The target is 5-hydroxyisourate hydrolase from Alphaproteobacteria, an enzyme of uric acid breakdown. The site spans several beta strands, their neighboring loops and the C-terminal tail, and the binder is a 123-residue nanobody. All structures here were modeled, so read every binding effect as a prediction, not a measurement.

Target sequence: MGRLTTHVLDTALGKPAAGLSLSLWREQDGAFECIRTAATNSDGRVDAPLLEGDAFRAGVYELRFEAGAYLVASGADLPDPLFLDIIPLRFGIADESGHYHVPLLLSPFGYSTYRGS

Starting nanobody: EVKLVESGGGLVQPGGSLRLSCAASGGTGRLLAMGWYRQTPGKQRDLVADIFSFGYIDYGDSVKGRFTISRDNTKNTVYLQMNSLKPEDTAVYYCARLLEFDEDGPPTPEFYWGQGTQVTVSS

A model of the two together, with the target as the first chain:
């Protein structure tokens, strides 16, 4: 069964990014609709997959991470305005039986994502 | 089991240099990043330098231009060359690896740590 998951790690502090808010958007007829909101738990994960079961369908998606709010709350010494605030990750799901893990490796002035194995 | 062994710490005068090394063994996960973090008493651990598997290198703001991270993949070892050391660089330095396990198990990019090596910069 296919599923979509994420994991946010704070690479400035070397730990999971707990309490980081995010939303999942799906492209429909040329526009994006918010289909899910969540926050990371103490391990930097979302407690349930962002998509699973019948909701897991092929299409174009975008995760939007509220990284700026997390970074401010974590006590980092940050400029005003923030360099990173909302981080959008647009990706495609082609295989409806596949597992899609789309993590965010986050620091105040840089981030990385990839499709996890 | 992942095993990280740091060496090269010690006492040095301001303006001096040290070279840290970290040898790794064990582990079956995909290597995402390797590097160095440091911690002073009562403070959170923070980044000194990381090398990501795709080649990106990230430095903490306070060490840019003074510290250089490098790796020797044949020895599974990461190094930190620390130049122009300042008293505020005094900390325990930890070798770190960020590993991700097979997707058949839980998707788990996780940090793994060495025991730490003390660096003291004292006038």
């Amino acid at each position: 069964m296919g599923r979509l998951t994420t994991h946010v790690l704070d690479t400035a502090l070397g730990k999971p990014a707990a309490g980081l808010s995010l939303s999942l958007w799906r492209e429909q007829d040329g526009a994006f609709e918010c289909i899910r909101t969540a926050a990371t738990n103490s391990d930097g994960r979302v407690d349930a997959p962002l998509l699973e079961g019948d909701a897991f369908r092929a299409g174009v998606y975008e995760l939007r991470f509220e990284a700026g709010a997390y970074l401010v709350a974590s006590g980092a010494d940050l400029p005003d305005p923030l360099f990173l605030d909302i981080i959008p990750l647009r990706f495609g799901i082609a295989d409806e039986s596949g597992h899609y893990h789309v993590p965010l490796l986050l620091s105040p002035f840089g981030y990385s994502t990839y499709r996890g194995s | 089991e992942v095993k990280l062994v740091e060496s090269g710490g010690g006492l040095v005068q301001p303006g001096g240099s040290l070279r840290l090394s970290c040898a790794a063994s064990g582990g079956t996960g995909r290597l995402l990043a390797m590097g160095w973090y440091r911690q002073t008493p009562g403070k959170q651990r923070d980044l000194v330098a990381d090398i990501f598997s795709f080649g990106y290198i990230d430095y903490g703001d306070s060490v840019k231009g003074r510290f250089t991270i490098s790796r020797d993949n044949t020895k599974n070892t990461v190094y930190l060359q620390m130049n122009s050391l300042k008293p505020e660089d005094t900390a325990v330095y930890y070798c770190a690896r960020l590993l991700e396990f097979d997707e058949d198990g839980p998707p788990t990019p996780e940090f793994y740590w060495g025991q730490g090596t003390q660096v003291t910069v004292s006038s």

Numbering is sequential along each chain, not an antibody scheme, and residues are the binder's unless marked as the target's. At the start, Leu98, Pro109 and Phe111 in CDR3 surrounded target Leu9, while framework residues Tyr37, Gln44, Leu47 and Trp113 held the target loop from Thr11 to Lys15.

The first variant combined Arg30Tyr, Glu100Trp, Pro109Leu and Glu110Trp. Arg30 had grazed the target's tail, Glu100 lay against target Tyr114, Pro109 covered target His7 and Leu9, and Glu110 formed a salt bridge with target Arg45. Introducing all four gave a decline in predicted binding. The complex could not be modeled reliably, so the cost of trading charges for bulky rings remained a guess.

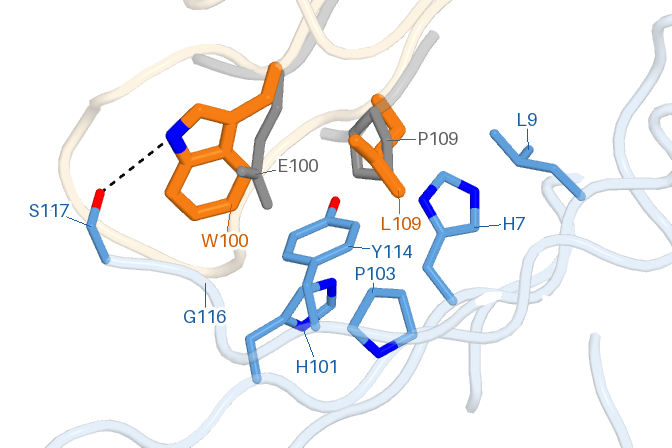
Glu100Trp and Pro109Leu near target His7, Leu9 and Tyr114, with old side chains gray, new ones orange and target residues blue. The close-ups each come from a single predicted structure, whose polar contacts are dashed; the text goes by what most predictions agree on, which may be fewer bonds.

Leu32Phe and Pro109Tyr put aromatic rings where CDR1 had met target Tyr114 and where the proline had met target His7 and Leu9. This variant showed poorer predicted binding. It had no dependable placement, perhaps because the rings were too large for those spots.

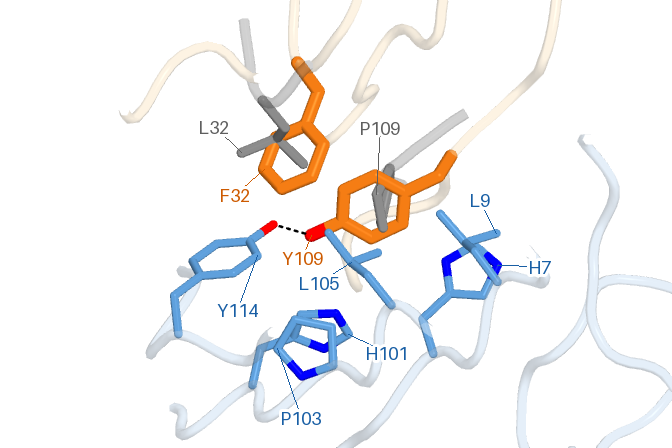
Pro109Tyr and Leu32Phe beside target His7, Leu9 and Tyr114.

Next came Leu32Ile, Glu100Leu, Pro109Gln and Phe111Glu. The first two positions had touched target Tyr114 and the others target Leu9, with Phe111 also covering target Thr11, Gly14 and Lys15. The predicted effect on binding, judged against the running best, was a large reduction. The geometry was uncertain, but polar side chains would be expected to suit a leucine patch poorly.

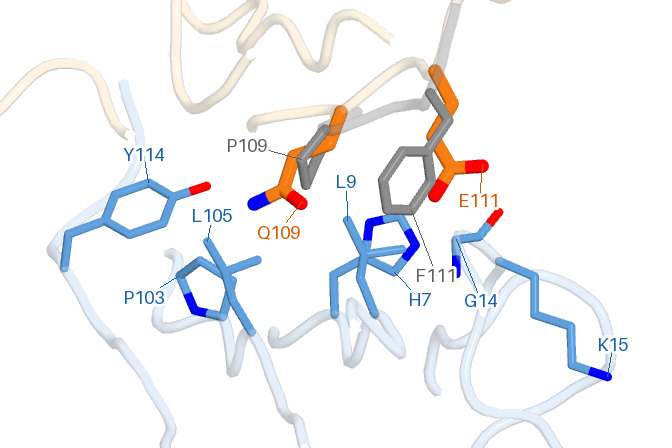
Phe111Glu and Pro109Gln, overlaid on the earlier pose, near target His7, Leu9 and Gly14.

Asp58Leu and Glu100Asn changed a hydrogen-bond partner of target Ser107 and a neighbor of target Tyr114. Making both gave a drop in computed binding. No trustworthy complex emerged, although leucine's side chain could not have kept that hydrogen bond.

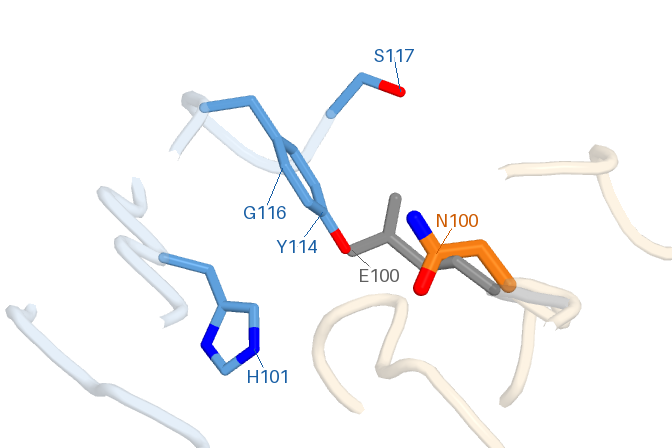
Glu100Asn near target Tyr114, Gly116 and Ser117.

Leu98Pro came with Asp102Met. Leu98 had rested on target Leu9 and Leu105, whereas Asp102 only brushed target Ser117. The variant showed much poorer predicted binding and could not be placed with confidence. Proline may have both removed hydrophobic contact and distorted the base of CDR3.

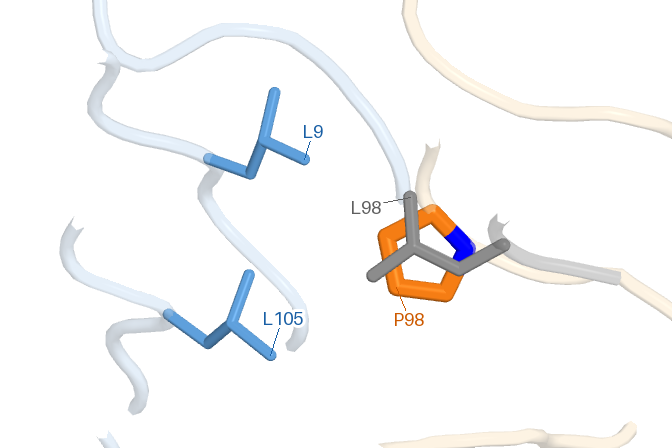
Leu98Pro beside target Leu9 and Leu105.

Asp102Arg, Pro109Lys and Glu110Arg added positive charge at positions that had faced target Ser117, His7 and Arg45, respectively. Against the running best, the modeled effect was reduced binding. The new contacts were unresolved, but repulsion from target Arg45 is a plausible contributor.

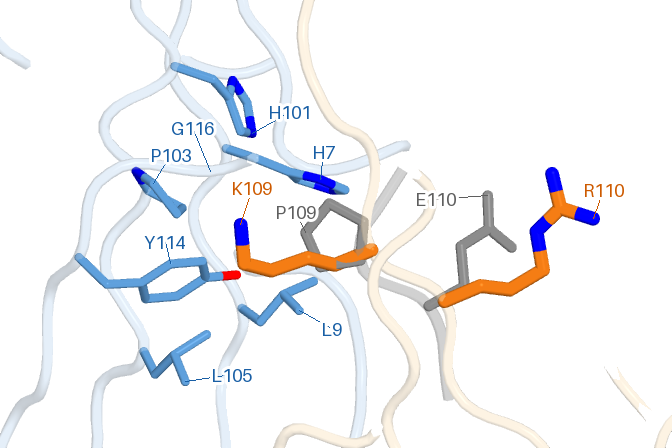
Pro109Lys and Glu110Arg, overlaid on the earlier pose, near target His7, Leu9 and His101.

Asp58Asn, Glu103Asp and Thr108Ile followed. Asp58 had bonded to target Ser107, Glu103 had no lasting partner, and Thr108 skimmed target Arg45. Together they brought a decline in predicted binding, which could not be explained without a reliable structure.

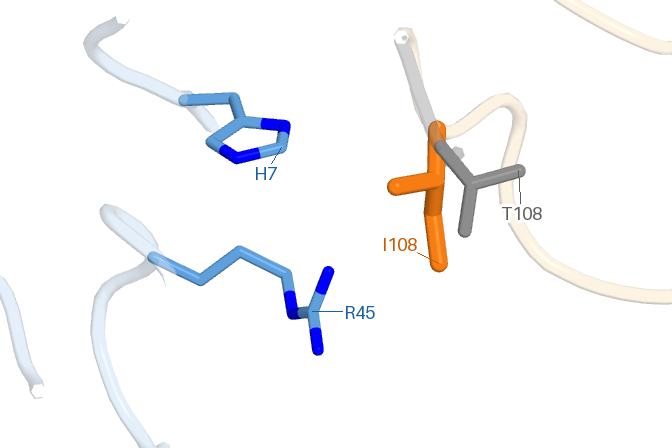
Thr108Ile beside target His7 and Arg45.

Arg30Phe, Glu103Gly, Glu110Leu and Phe111Ile altered two peripheral residues, the salt bridge to target Arg45 and the ring over target Leu9. This variant showed weaker computed binding. Its placement was doubtful, so blaming the lost charge or ring is only an inference.

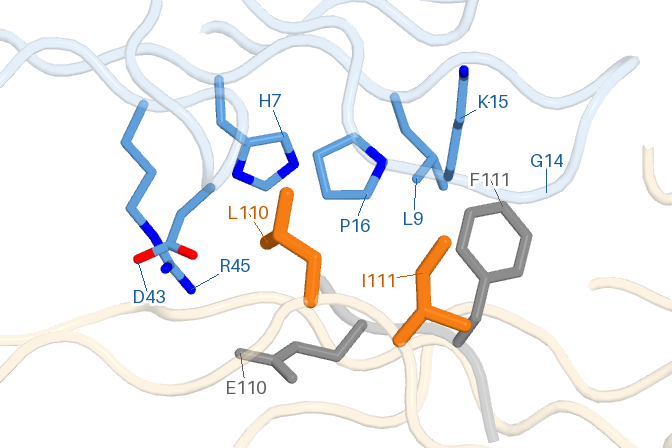
Phe111Ile and Glu110Leu near target Leu9, Lys15 and Arg45.

Met34Gln, Pro106Glu and Pro107Phe were also made on the starting design. Of the old residues, only Pro107 had a steady contact, with target His101. The effect on predicted binding was a large improvement, and this became the running best. Glu106 formed a salt bridge with target Arg45 and lay against target His99 and His101, while Phe107 reached target Ser117. Nearby, Thr108 gained a hydrogen bond to target His7, and Pro109 picked up target Pro103. Gln34 stayed off the interface. Removing two prolines probably let CDR3 settle differently and offer an acid to a basic patch, though no single mutation can take the credit.

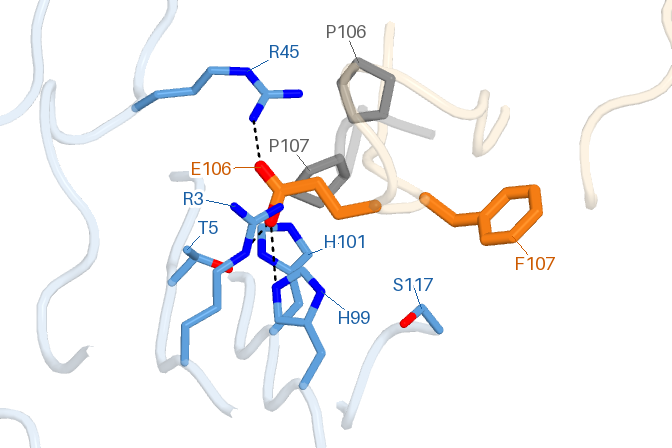
Pro107Phe and Pro106Glu near target Arg45, His99, His101 and Ser117.

On that background came Phe101Val and Thr108Val. Phe101 had no regular partner, while Thr108 hydrogen-bonded to target His7 and His101 and touched target Arg45. Introducing the pair gave essentially no shift in predicted binding, and it was not kept. Val108 still leaned on target His7 and Arg45, and Arg30 and Glu100 gained hydrogen bonds to the target's tail, possibly offsetting the lost hydroxyl.

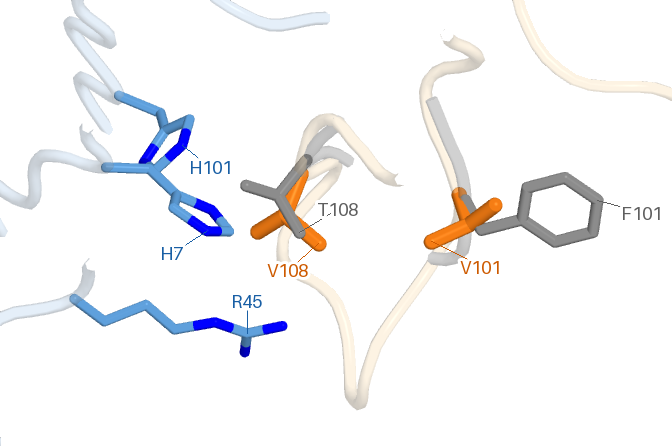
Thr108Val and Phe101Val with target His7, Arg45 and His101.

Thr108Val was then paired with Glu103Asp, again removing the hydroxyl and also shortening an acid that by now formed a salt bridge with target Arg45. The variant showed poorer modeled binding. Asp103 made no stable contact, Val108 hardly reached the target, and Pro109 lost target Pro103. The shorter acid apparently fell short in this setting.

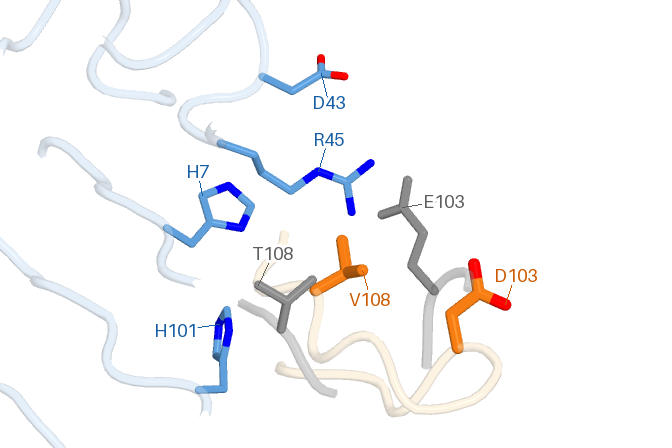
Thr108Val and Glu103Asp near target His7, Arg45 and His101.

The next set was Asp50Leu, Leu98Tyr, Gly105Trp and Glu106Thr. Asp50 and Gly105 had made only glancing contacts, but Leu98 sat on target Leu9 and Leu105, and Glu106 paired with target Arg45. Judged against the running best, the effect was a steep reduction in predicted binding. Leu50 met target Thr11 and Trp105 met target Arg3, while Tyr98 and Thr106 both disengaged. New contacts at the edge seemingly could not replace central ones.

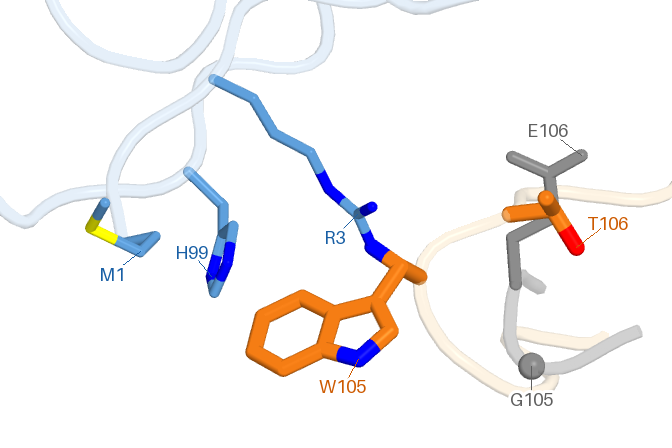
Glu106Thr and Gly105Trp near target Arg3 and His99, with the old binder overlaid on the new pose.

Phe52Leu and Glu103Tyr were tried together with Phe101Val and Thr108Val. Phe52 had been lightly touching target Thr11 and Leu105, Glu103 paired with target Arg45, and Thr108 bonded to target His7 and His101. Introducing the four gave an improvement in predicted binding, and all were carried forward. Tyr103 lay against target Arg45, Val108 against both target histidines, and Leu52 just reached target Ser112. Arg30 and Glu100 again bonded to the target's tail. Since the two valines alone had been neutral, the gain probably involved Leu52, Tyr103 or both, and an aromatic ring is a reasonable partner for arginine's flat, charged end.

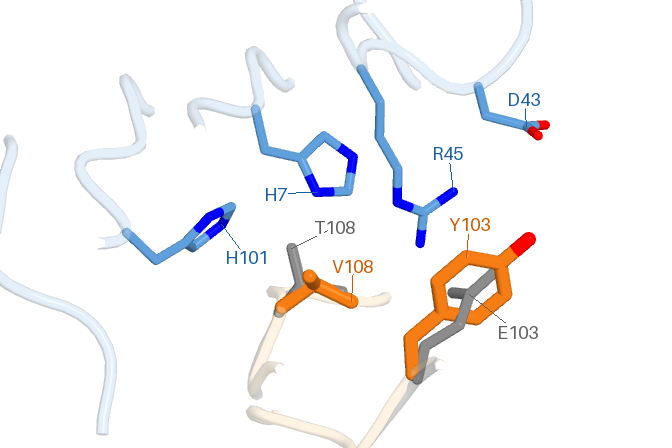
Thr108Val and Glu103Tyr near target His7, Arg45 and His101.

Tyr56Lys and Tyr103Asp replaced one tyrosine with no consistent contact and another resting on target Arg45. This variant showed better predicted binding and became the running best. Asp103 formed a salt bridge with that arginine, while Lys56 found no partner. The bridge is the visible explanation, although the mutations were not separated. Aspartate had failed to engage here earlier, so its value probably depended on the surrounding residues.

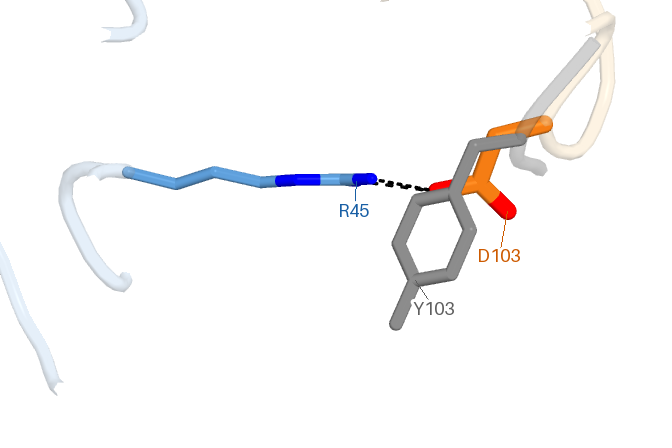
Tyr103Asp beside target Arg45.

Asp104Thr, Glu106Ser, Val108Tyr and Phe111Leu came next. Asp104 was marginal, but Glu106 now had a salt bridge to target Arg3 and hydrogen bonds to target Thr5 and His101. Val108 and Phe111 covered target His7 and Leu9, respectively. The computed effect on binding was a large reduction. Ser106 kept only a hydrogen bond to target Arg3, and Leu111 lost target Thr11 and Lys15. Those losses likely outweighed Tyr108's added contact with target Arg45.

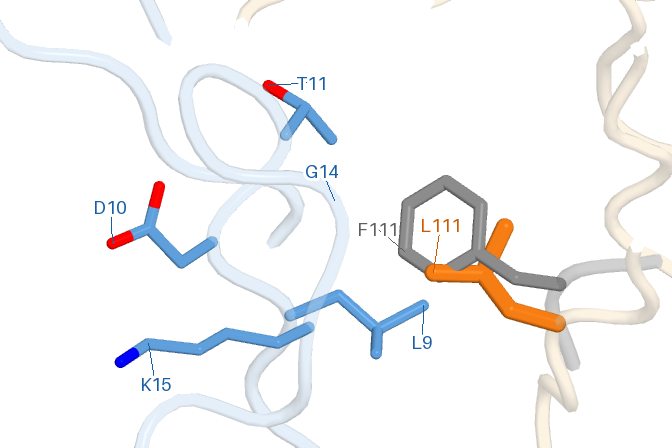
Phe111Leu near target Leu9, Thr11, Gly14 and Lys15.

Leu98Met, Glu100Tyr, Asp103Gln and Phe111Asn changed two residues on target Leu9, along with the partners of target Ser117 and Arg45. Putting them in gave a sharp decline in predicted binding. No credible pose was found, perhaps because hydrophobic and polar anchors were disturbed at once.

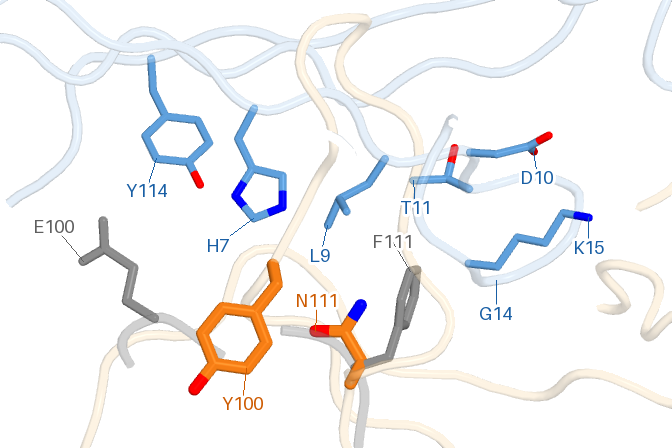
Glu100Tyr and Phe111Asn, overlaid on the earlier pose, near target Leu9, Gly14 and Tyr114.

Asp103Gln, Phe107Tyr, Pro109Gln and Phe111Thr altered the bridge to target Arg45, the ring on target Ser117 and two contacts with target Leu9. The variant showed far poorer predicted binding. Its arrangement was unresolved, but polar groups around that leucine were again a likely burden.

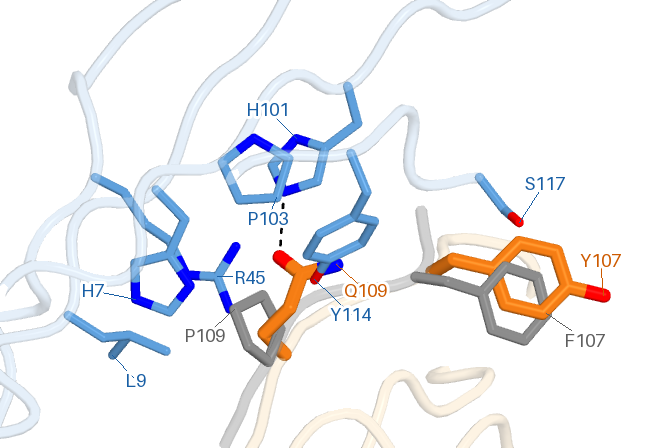
Pro109Gln and Phe107Tyr near target His7, Leu9 and Ser117.

Leu52Trp and Phe107Leu enlarged a residue grazing target Ser112 and shrank the one on target Ser117. Relative to the running best, the effect was a reduction in modeled binding. Trp52 reached target Thr11 and Leu105, and Leu107 made backbone hydrogen bonds to target Tyr114 and Gly116. However, Leu98 left target Leu9 and Glu100 lost target Ser117, suggesting that the new contacts displaced more useful ones.

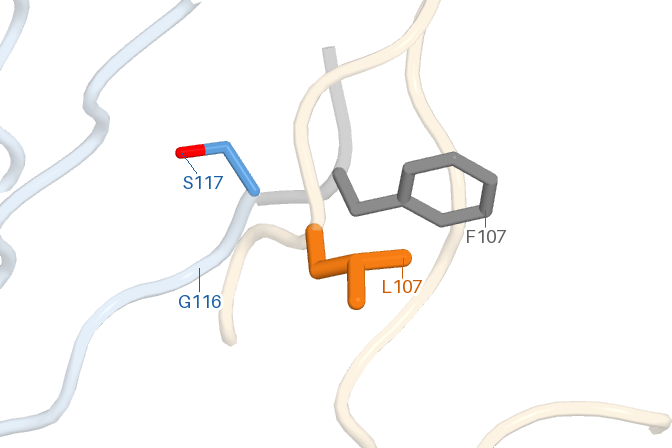
Phe107Leu beside target Gly116 and Ser117.

Arg30Phe, Val108Gln and Pro109Val replaced a hydrogen-bond donor to target Ser117 and two residues over target His7. Introducing them gave a large decline in predicted binding. Val109 kept the proline's contacts, but Phe30 disengaged and Gln108 moved from the target histidines to target Arg45. That arginine paired with Glu110 instead of Asp103, and Leu98 lost target Leu9, so the loop as a whole may have seated less well.

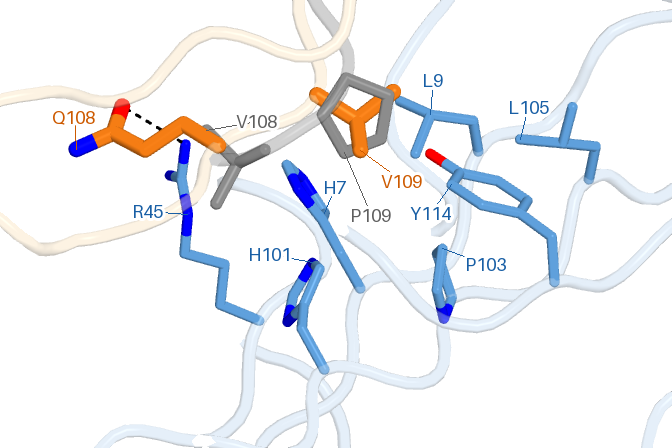
Pro109Val and Val108Gln near target His7, Leu9, Arg45 and Pro103.

The best design overall was the one completed by Tyr56Lys and Tyr103Asp, with a confidently modeled interface and far better predicted binding than the start. Relative to the starting nanobody, it carried Met34Gln, Phe52Leu, Tyr56Lys, Phe101Val, Glu103Asp, Pro106Glu, Pro107Phe and Thr108Val.

Final sequence: EVKLVESGGGLVQPGGSLRLSCAASGGTGRLLAQGWYRQTPGKQRDLVADILSFGKIDYGDSVKGRFTISRDNTKNTVYLQMNSLKPEDTAVYYCARLLEVDDDGEFVPEFYWGQGTQVTVSS

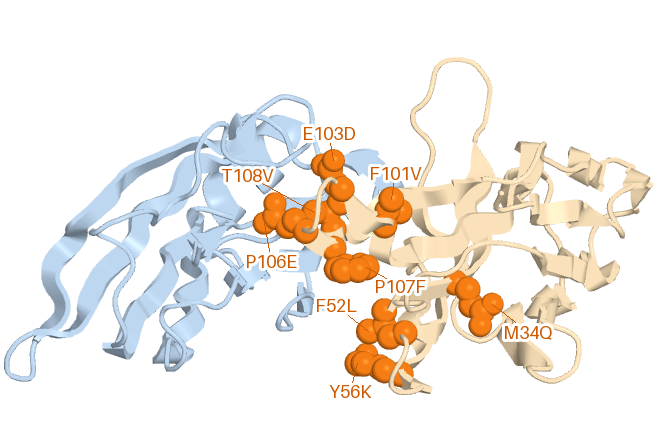
The whole final complex, with the target pale blue, the binder pale orange and side chains that differ from the start as orange spheres.

For this target, the predictions favor a hydrophobic center of Leu98, Pro109 and Phe111 around target Leu9, flanked by acids: Glu106 toward target Arg3, Thr5 and His101, and Asp103 toward target Arg45, where tyrosine also fitted. They favor a compact valine or threonine at 108 against the target histidines, with Phe107, Glu100, Arg30 and Leu32 along the target's tail. The framework contacts from Tyr37, Gln44, Leu47 and Trp113 were present at both start and finish, but those residues were never mutated.

Because mutations came in groups, the warnings are patterns rather than isolated effects. Every variant that replaced Leu98, Glu100, Glu106, Pro109 or Phe111 was predicted to bind less well. The models argue against polar side chains over target Leu9, positive charge facing the target's arginines, and bulky additions at the rim that cost contacts in the center.